Interviewer: What surface does this nanobody cover on its target, the ESX secretion-associated protein EspG from Aldersonia?

Designer: It lies across a set of strands and reaches the neighbouring loops and a helix. The structures are modelled rather than measured, so every effect on binding is a prediction.

Interviewer: The target sequence is: MNWTFTPDQFVYAWEVADADRMPYPLSVRPSARTEDERAEHLRELAPWRAGTVDAELQVALGLLARAPIRLTAFGTDGPARVRILGAASGPTATVVGQSAGEPGELSLWLGKRAELVAQFVTQLPERPTGREQRRAAPFDEVQREPSMLTSPTTATESKHIRRVLRQPKTGVGYLLAELQLESHAPPVERSLSWVDVTDDGRYLVRPGDRVELIPAAREVVITELQKLLAKAA

The starting nanobody is: QVQLQESGGGLVQPGGSLRLSCAASGTSYKMKNMGWYRQAPGKERELVASITLEELKNYAESVEGRFTISRDNVKNTLYLQMNSLKPEDTAMYYCRDRQTNSWGQGTQVTVSS

Backbone model:
Amino acid sequence: MNWTFTPDQFVYAWEVADADRMPYPLSVRPSARTEDERAEHLRELAPWRAGTVDAELQVALGLLARAPIRLTAFGTDGPARVRILGAASGPTATVVGQSAGEPGELSLWLGKRAELVAQFVTQLPERPTGREQRRAAPFDEVQREPSMLTSPTTATESKHIRRVLRQPKTGVGYLLAELQLESHAPPVERSLSWVDVTDDGRYLVRPGDRVELIPAAREVVITELQKLLAKAA
Amino acid sequence: QVQLQESGGGLVQPGGSLRLSCAASGTSYKMKNMGWYRQAPGKERELVASITLEELKNYAESVEGRFTISRDNVKNTLYLQMNSLKPEDTAMYYCRDRQTNSWGQGTQVTVSS
Repeated sequence: MNWTFTPDQFVYAWEVADADRMPYPLSVRPSARTEDERAEHLRELAPWRAGTVDAELQVALGLLARAPIRLTAFGTDGPARVRILGAASGPTATVVGQSAGEPGELSLWLGKRAELVAQFVTQLPERPTGREQRRAAPFDEVQREPSMLTSPTTATESKHIRRVLRQPKTGVGYLLAELQLESHAPPVERSLSWVDVTDDGRYLVRPGDRVELIPAAREVVITELQKLLAKAA
Repeated sequence: QVQLQESGGGLVQPGGSLRLSCAASGTSYKMKNMGWYRQAPGKERELVASITLEELKNYAESVEGRFTISRDNVKNTLYLQMNSLKPEDTAMYYCRDRQTNSWGQGTQVTVSS
């Protein structure tokens, strides 16, 4: 099931979720600048909300507000901002993305948990796959100049990763999974970065003691996001 | 393993500024993906600002334009510069390593006239 919202429509519909804030990473600003304008907009939108907000949309908004499994994409694509939120509880999932604009319109999807990652990835801007091979090197070597104490293989890998990461970029962002494992504790977080290298393509960057650079077609992004959501990781 | 310690909190008037610091212990530890979170009484803990290995910075909408996250890789220290503080910013502020899911103990920020 799919919905499209203007920012004003989304703010008004969001009241149904009974949440104290707009869900990160969305940036939704009502167009009204005065109390009189706000009152007029609410009067105009009341029939729309009454006709549009059904039980299924309420489920989707509730998931965005409170679901224990969450995916976030936040970053840039040229001059545009990338803002995507996926949320799931049990068998049900939703994805919301904002289109380019200030503020951009929102596209909401509701469906099965099994489709979460695929639907989430459809919201990412399309970019060519990066041309460099998958590479990994110790974090310290990626951050510093090569050392003569480093193995030749490791020095070669870190050099390639640094070269790619230092190139101009058309986009940069992060992909975050949040897993609510205990009801009274903060969610466990797992993340990747993406970089879209000018005149090259998309890579995922997995940070850690070893930095991984992963040339990323759409299917690779799906696979890596599925790994972030895996409970036993 | 890693120990994170926040400092720089305190009492400040509305419109004031504070700079929070998060120091990491351990000579081999390096900050990668880090975040500042806050928790007001009766509220859920929320992300305030984050910074990635690639220096991508992100802010909660309520603090964008007022707060700045930064990292000093030499000192292995994370910062949060908080300007134009509002009473709504009153909370316990936490540093987090988002790769290891390690938390600091927190520092209290109170904005009160």

Numbering runs sequentially along each chain, with no antibody scheme. Does N58Y together with Q99Y improve complementarity with the target?

Designer: Yes, predicted binding improves greatly, and this mutant becomes the parent, the design that further replacements build on. In CDR2, Y58 gives up asparagine's hydrogen bonds to target Y24 and Y174 but still lies against Y24 and F74. In CDR3, Y99 loses glutamine's hydrogen bonds to target S191 and the P207 backbone, and rests on P207 and G208. Broad rings may suit these patches better than amides, though the replacements share the credit.

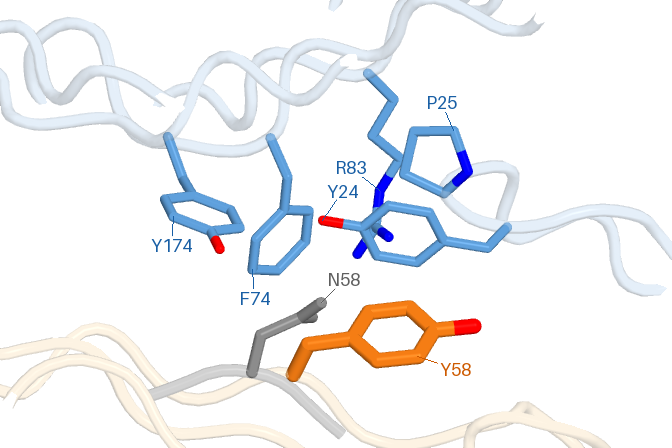
N58Y near target Y24, F74 and Y174, with the old side chain gray, the new one orange and target residues blue. Each close-up shows one of several predicted models, with close polar atoms joined by dashes; the text goes by what most predictions agree on, which may be fewer bonds.

Interviewer: What's your best estimate for L53F: does it strengthen, weaken or preserve binding?

Designer: It strengthens it, by this estimate, and joins the parent. Leucine at this CDR2 position touches target F139, while phenylalanine also reaches L165, V205 and P207. The larger ring probably fills this hydrophobic site more fully.

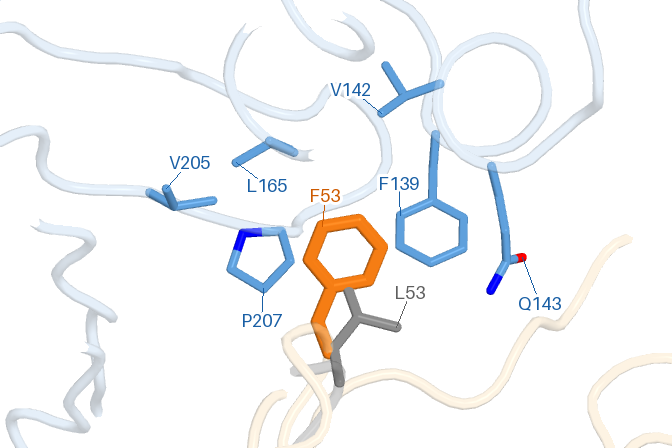
L53F among target F139, L165, V205 and P207.

Interviewer: What's the verdict on Y99R with N101K?

Designer: Unfavourable, with much weaker predicted binding, so the parent stays. R99 leaves target P207 and G208 and only grazes D209. K101, also in CDR3, keeps the hydrogen bond to the target's E189 backbone but loses V188. Binder R96 also loses its bond to the target's P187 backbone. Positive charge near acidic residues seems a poor exchange for that packing.

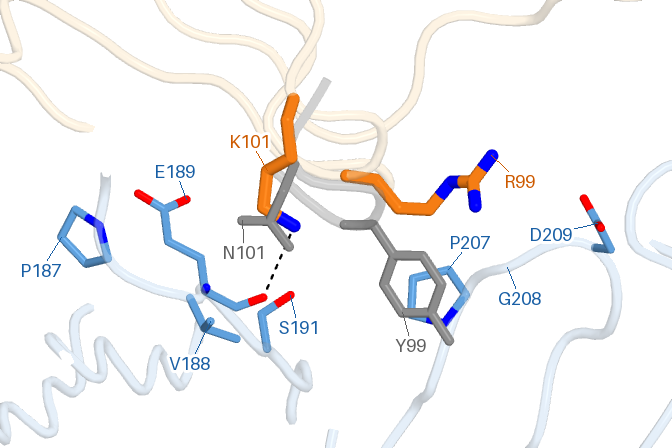
Y99R and N101K near target V188, E189, P207, G208 and D209.

Interviewer: Do R96N, Y99Q and N101R together improve the fit?

Designer: No, modelled binding worsens, and they are dropped. In CDR3, N96 has no lasting contact where arginine forms a salt bridge with target E189, and binder R98 loses its bridge too. Q99 trades ring packing for a hydrogen bond to target S191, while R101 bonds to the backbone of P187 instead of E189. Leaving that glutamate unpaired plausibly contributes.

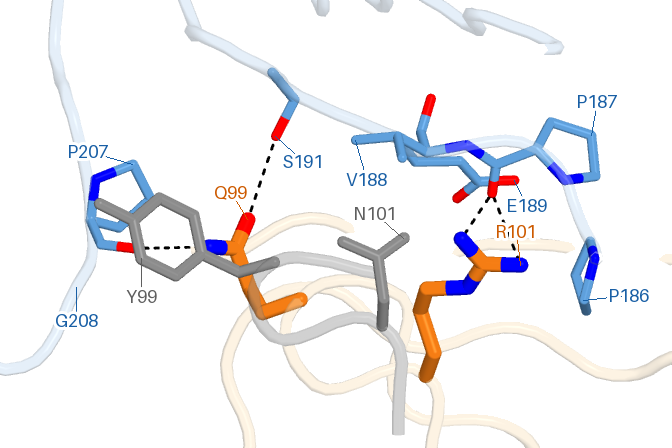
Y99Q and N101R near target P187, E189, S191 and P207.

Interviewer: Would you expect N33F with L56V to strengthen, weaken or preserve binding?

Designer: Strengthen it, by this estimate, and both carry forward. In CDR1, F33 keeps asparagine's contact with target Y174 and adds S191. In CDR2, V56 still covers target F74, V172 and G173, exchanging G75 for Y174. Nonpolar packing around that tyrosine may explain the gain, even though binder F53 loses some contact.

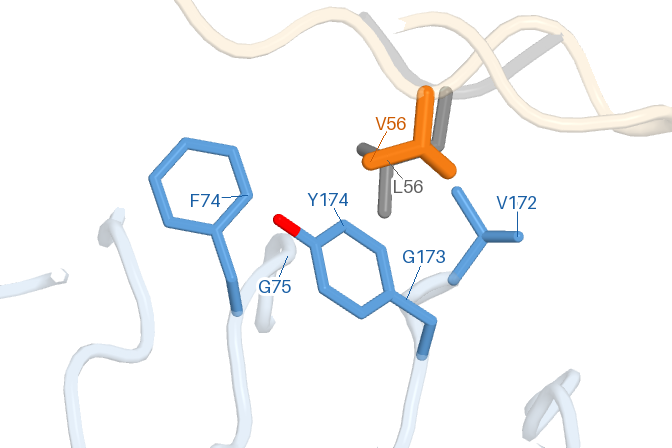
L56V against target F74, G75, V172, G173 and Y174.

Interviewer: And the verdict on K57W?

Designer: Unfavourable: predicted binding is weaker, and K57 stays. This CDR2 lysine only brushes target F74, whereas tryptophan contacts Y24, T72, F74 and L176. However, the nanobody adopts a different pose. The added contacts don't explain the loss, but the move suggests that the ring fits poorly in the parent's arrangement.

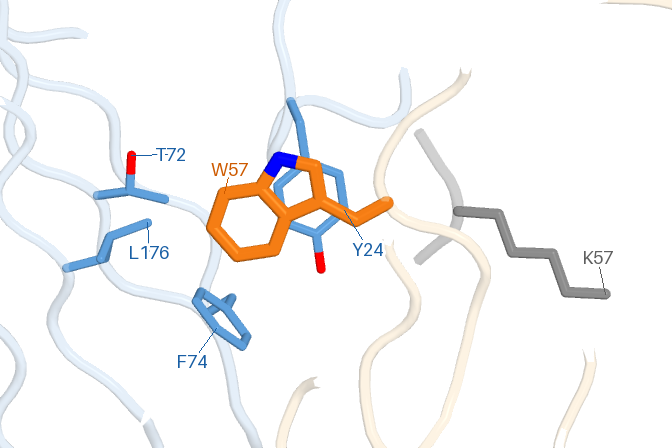
K57W near target Y24, T72, F74 and L176, with the old binder laid onto the new pose.

Interviewer: Does F33V with Y58F make the interface more complementary?

Designer: No, computed binding worsens sharply, and neither is kept. The pose shifts. V33 holds target Y174 but exchanges S191 for P207, while F58 leaves Y24 and lies on F74, G173 and Y174. Framework E46 also stops packing against target R21. Either the smaller side chain or the missing hydroxyl could be responsible.

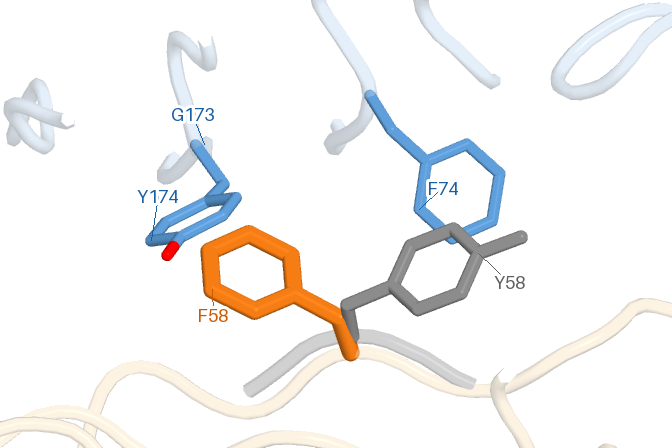
Y58F beside target F74, G173 and Y174, with the old binder laid onto the new pose.

Interviewer: What's your estimate for E54L, R98K and N101Q together?

Designer: They strengthen binding, by this estimate, giving a new parent. In CDR2, L54 gives up glutamate's hydrogen bond to target S193 and stays on V172, a natural partner for leucine. K98 keeps the salt bridge to target E189 and now packs against it. Q101 retains the E189 backbone bond and adds packing on V188 and E189. Binder F53 also regains target V205 and P207. The benefit can't be assigned to any one replacement.

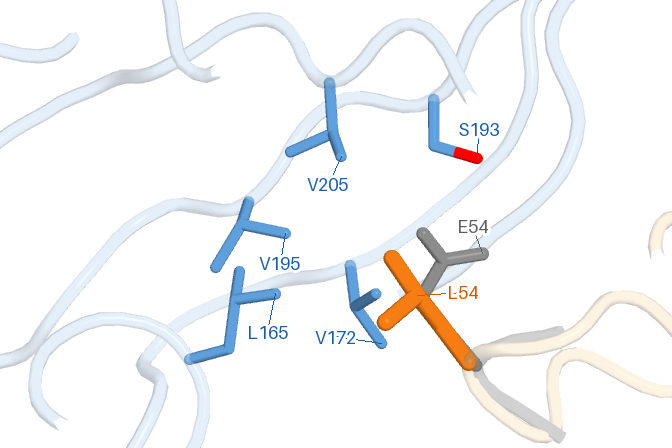
E54L near target L165, V172, S193 and V205.

Interviewer: What's the verdict on L54V?

Designer: Unfavourable, with weaker modelled binding, so leucine remains. Both side chains touch target V172, while binder F53 next door loses target P207 and picks up V142 and L165. The contacts give no clear explanation, though a shorter side chain branched near the backbone may fit less well.

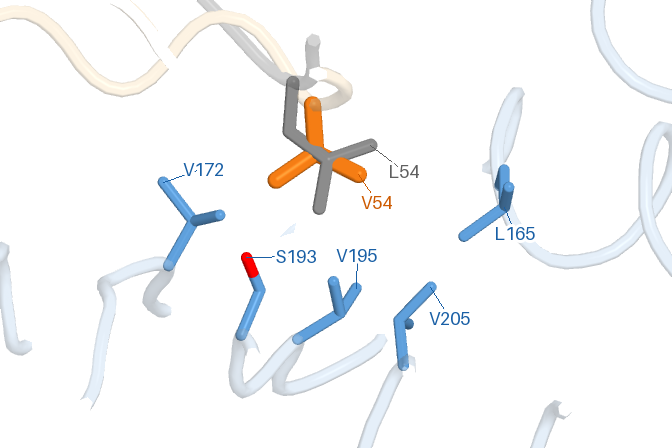
L54V near target L165, V172, S193 and V205.

Interviewer: Does F33L improve complementarity?

Designer: No, predicted binding is far worse, and F33 stays. Phenylalanine rests on target Y174 and S191, but leucine loses Y174 and only skims L176 and S191. This replacement comes alone, so it shows that being hydrophobic isn't enough here. The ring's reach and flat face probably matter.

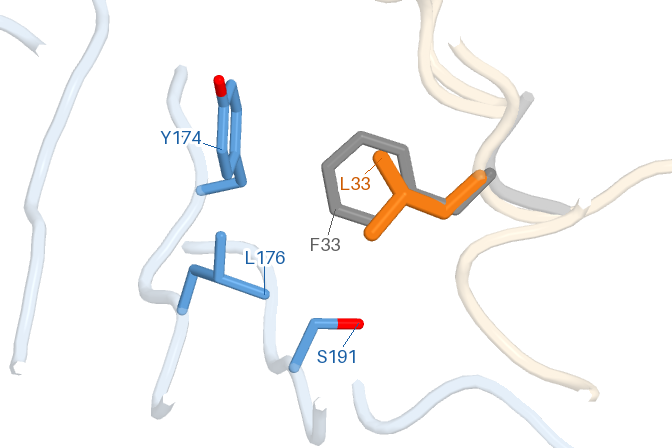
F33L beside target Y174, L176 and S191.

Interviewer: By your estimate, does Y58G with R96G strengthen, weaken or preserve binding?

Designer: It weakens it greatly, by this estimate, and the parent stands. Y58 covers target Y24, P25 and F74, whereas glycine has hardly any contact there. G96 loses the salt bridge to target E189. New hydrogen bonds from binder S50 and E61 apparently can't make up for removing both side chains.

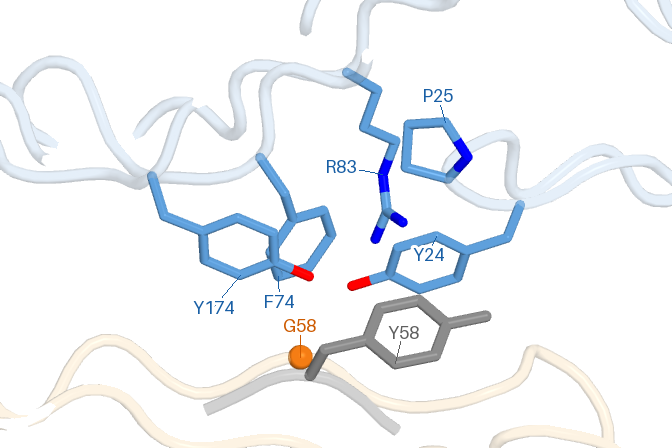
Y58G beside target Y24, P25 and F74.

Interviewer: How about F53I with L54I?

Designer: Unfavourable, with much weaker computed binding, so both are discarded. I53 keeps target F139 and P207 but loses V205, and I54 moves from V172 to S193. Binder K30, K32 and V56 lose contacts too. The pair is still hydrophobic, which points to shape as the likely problem.

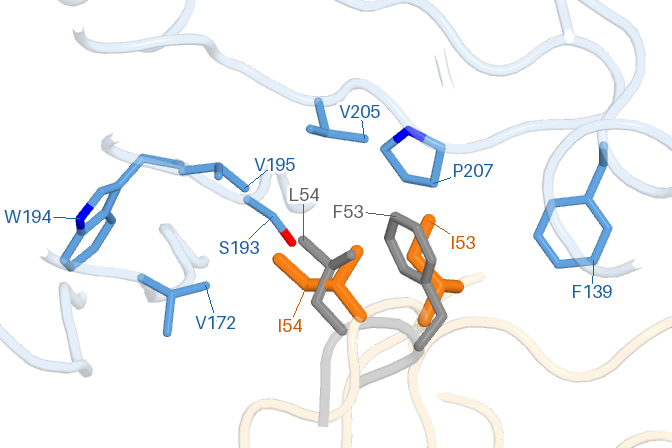
F53I and L54I near target F139, V172, S193, V205 and P207.

Interviewer: Is the fit any better with Y58D and K98R?

Designer: No, predicted binding worsens, and the parent is unchanged. D58 hydrogen-bonds to target Y24 and Y174 and still touches Y24 and F74, but loses P25. R98 keeps the salt bridge to target E189 without lysine's packing. Aspartate bonds much as the original asparagine does, again suggesting that these hydrogen bonds are worth less than a ring.

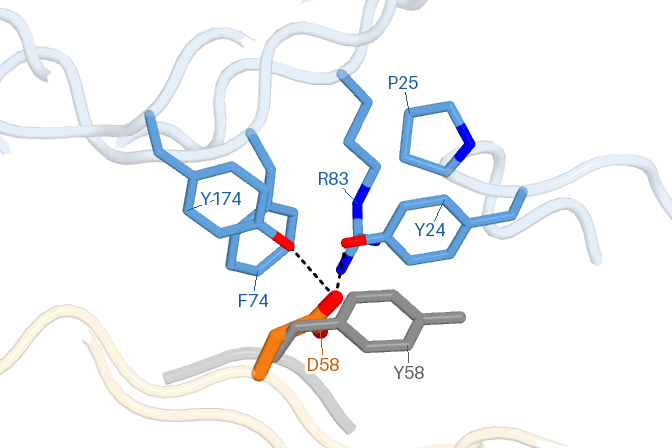
Y58D near target Y24, P25, F74 and Y174.

Interviewer: What's your best estimate for F53T with Y99W?

Designer: They weaken binding considerably, by this estimate, and aren't retained. T53 reaches target F139 but no longer V205 or P207. W99 keeps target P207 and loses G208, while binder Q101 lets go of target E189. Threonine probably underfills its site, so tryptophan can't be judged separately.

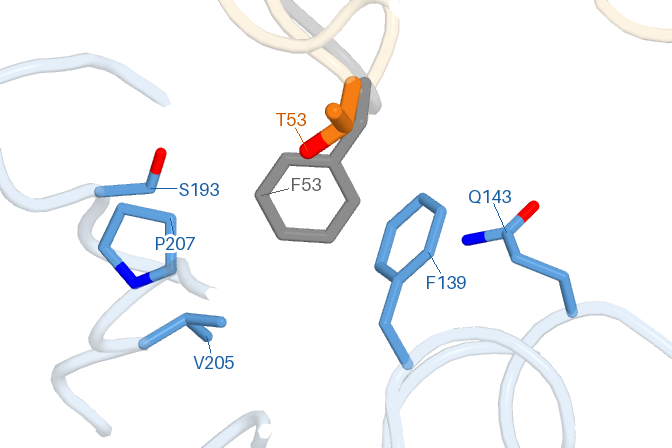
F53T near target F139, V205 and P207.

Interviewer: What's the verdict on Y58G paired with Y99N?

Designer: Unfavourable: modelled binding weakens, so both tyrosines stay. G58 again scarcely meets target Y24 and F74, and N99 only grazes P207 and G208, where tyrosine lies snugly. Binder R96 gains contact with target P187 and E189. The drop is smaller than when Y58G accompanies R96G, consistent with that arginine being useful.

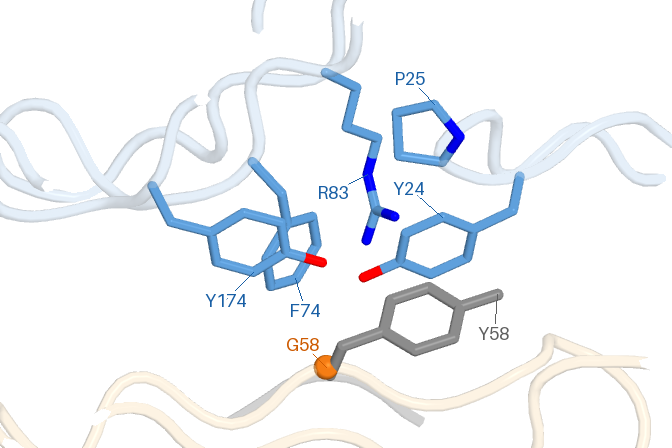
Y58G near target Y24, P25, F74 and Y174.

Interviewer: Do F33W, T52I and V56M improve complementarity?

Designer: No, predicted binding worsens markedly, and none carries forward. W33 extends beyond target Y174 and S191 to L192, S193 and P207, but the pose shifts. In CDR2, I52 only brushes target Y174, which threonine packs against. M56 abandons target F74 and the V172 to Y174 stretch for L165 and V195, and binder K30 loses target F139 and D140. The added bulk may push the nanobody out of register.

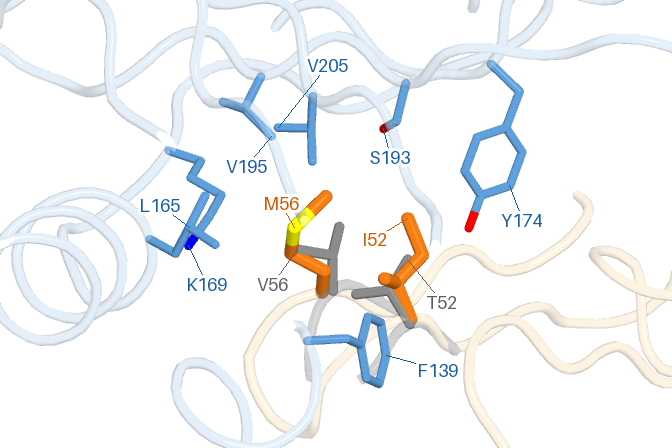
T52I and V56M near target F139, L165, Y174 and V195, with the old binder laid onto the new pose.

Interviewer: Would L54E with R96L strengthen, weaken or preserve binding?

Designer: Weaken it greatly, by this estimate, so the parent is kept. E54 stays on target V172 and recovers the hydrogen bond to S193, but L96 makes no stable contact in place of the E189 salt bridge. Binder F53 loses target V205 and P207, and binder Y99 loses P207 too. The missing charge pair and looser packing probably outweigh the restored bond.

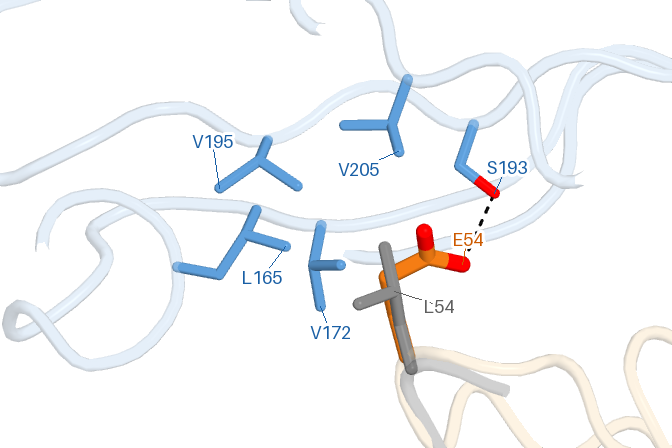
L54E near target L165, V172, S193 and V205.

Interviewer: Which design comes out best overall?

Designer: The parent carrying N33F, L53F, E54L, L56V, N58Y, R98K, Q99Y and N101Q. Its interface is modelled with confidence, and its predicted binding is far better than the starting nanobody's.

Its sequence is: QVQLQESGGGLVQPGGSLRLSCAASGTSYKMKFMGWYRQAPGKERELVASITFLEVKYYAESVEGRFTISRDNVKNTLYLQMNSLKPEDTAMYYCRDKYTQSWGQGTQVTVSS

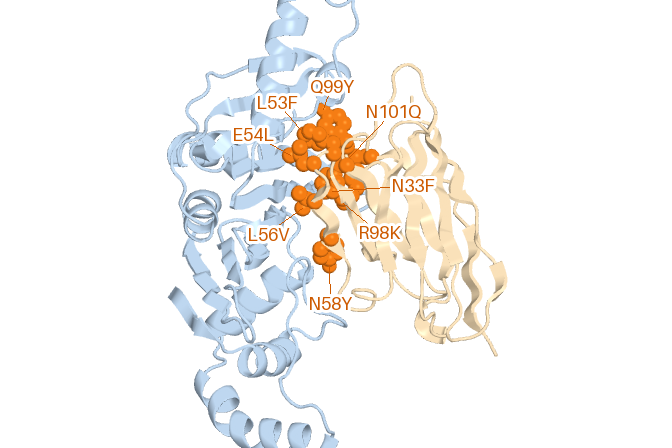
The whole final complex, with the target pale blue, the binder pale orange and side chains that differ from the start as orange spheres.

Interviewer: So what does this target want from a binder?

Designer: The predictions favour well-placed aromatic rings. The clearest cases are F33 against target Y174 and S191, and F53 against target F139, V205 and P207, each preferred to leucine in a direct comparison. They also favour Y58 over target Y24, P25 and F74, and Y99 on target P207 and G208, although those positions only change alongside others.

Around target V172, they favour nonpolar side chains of particular shapes: leucine at binder position 54 and, less certainly, valine at 56. At target E189, they favour positive partners, R96 and K98, with Q101 bonding to the backbone. Binder K30 and K32 cover target F139, and framework E46 and E61 pair with target R21 and R29, though none of these is varied.

The predictions argue against trading the rings for small or polar side chains, removing R96, or adding bulk that moves the pose, as K57W does. On this surface, extra contacts and hydrogen bonds seem to help only when the surrounding packing stays in place.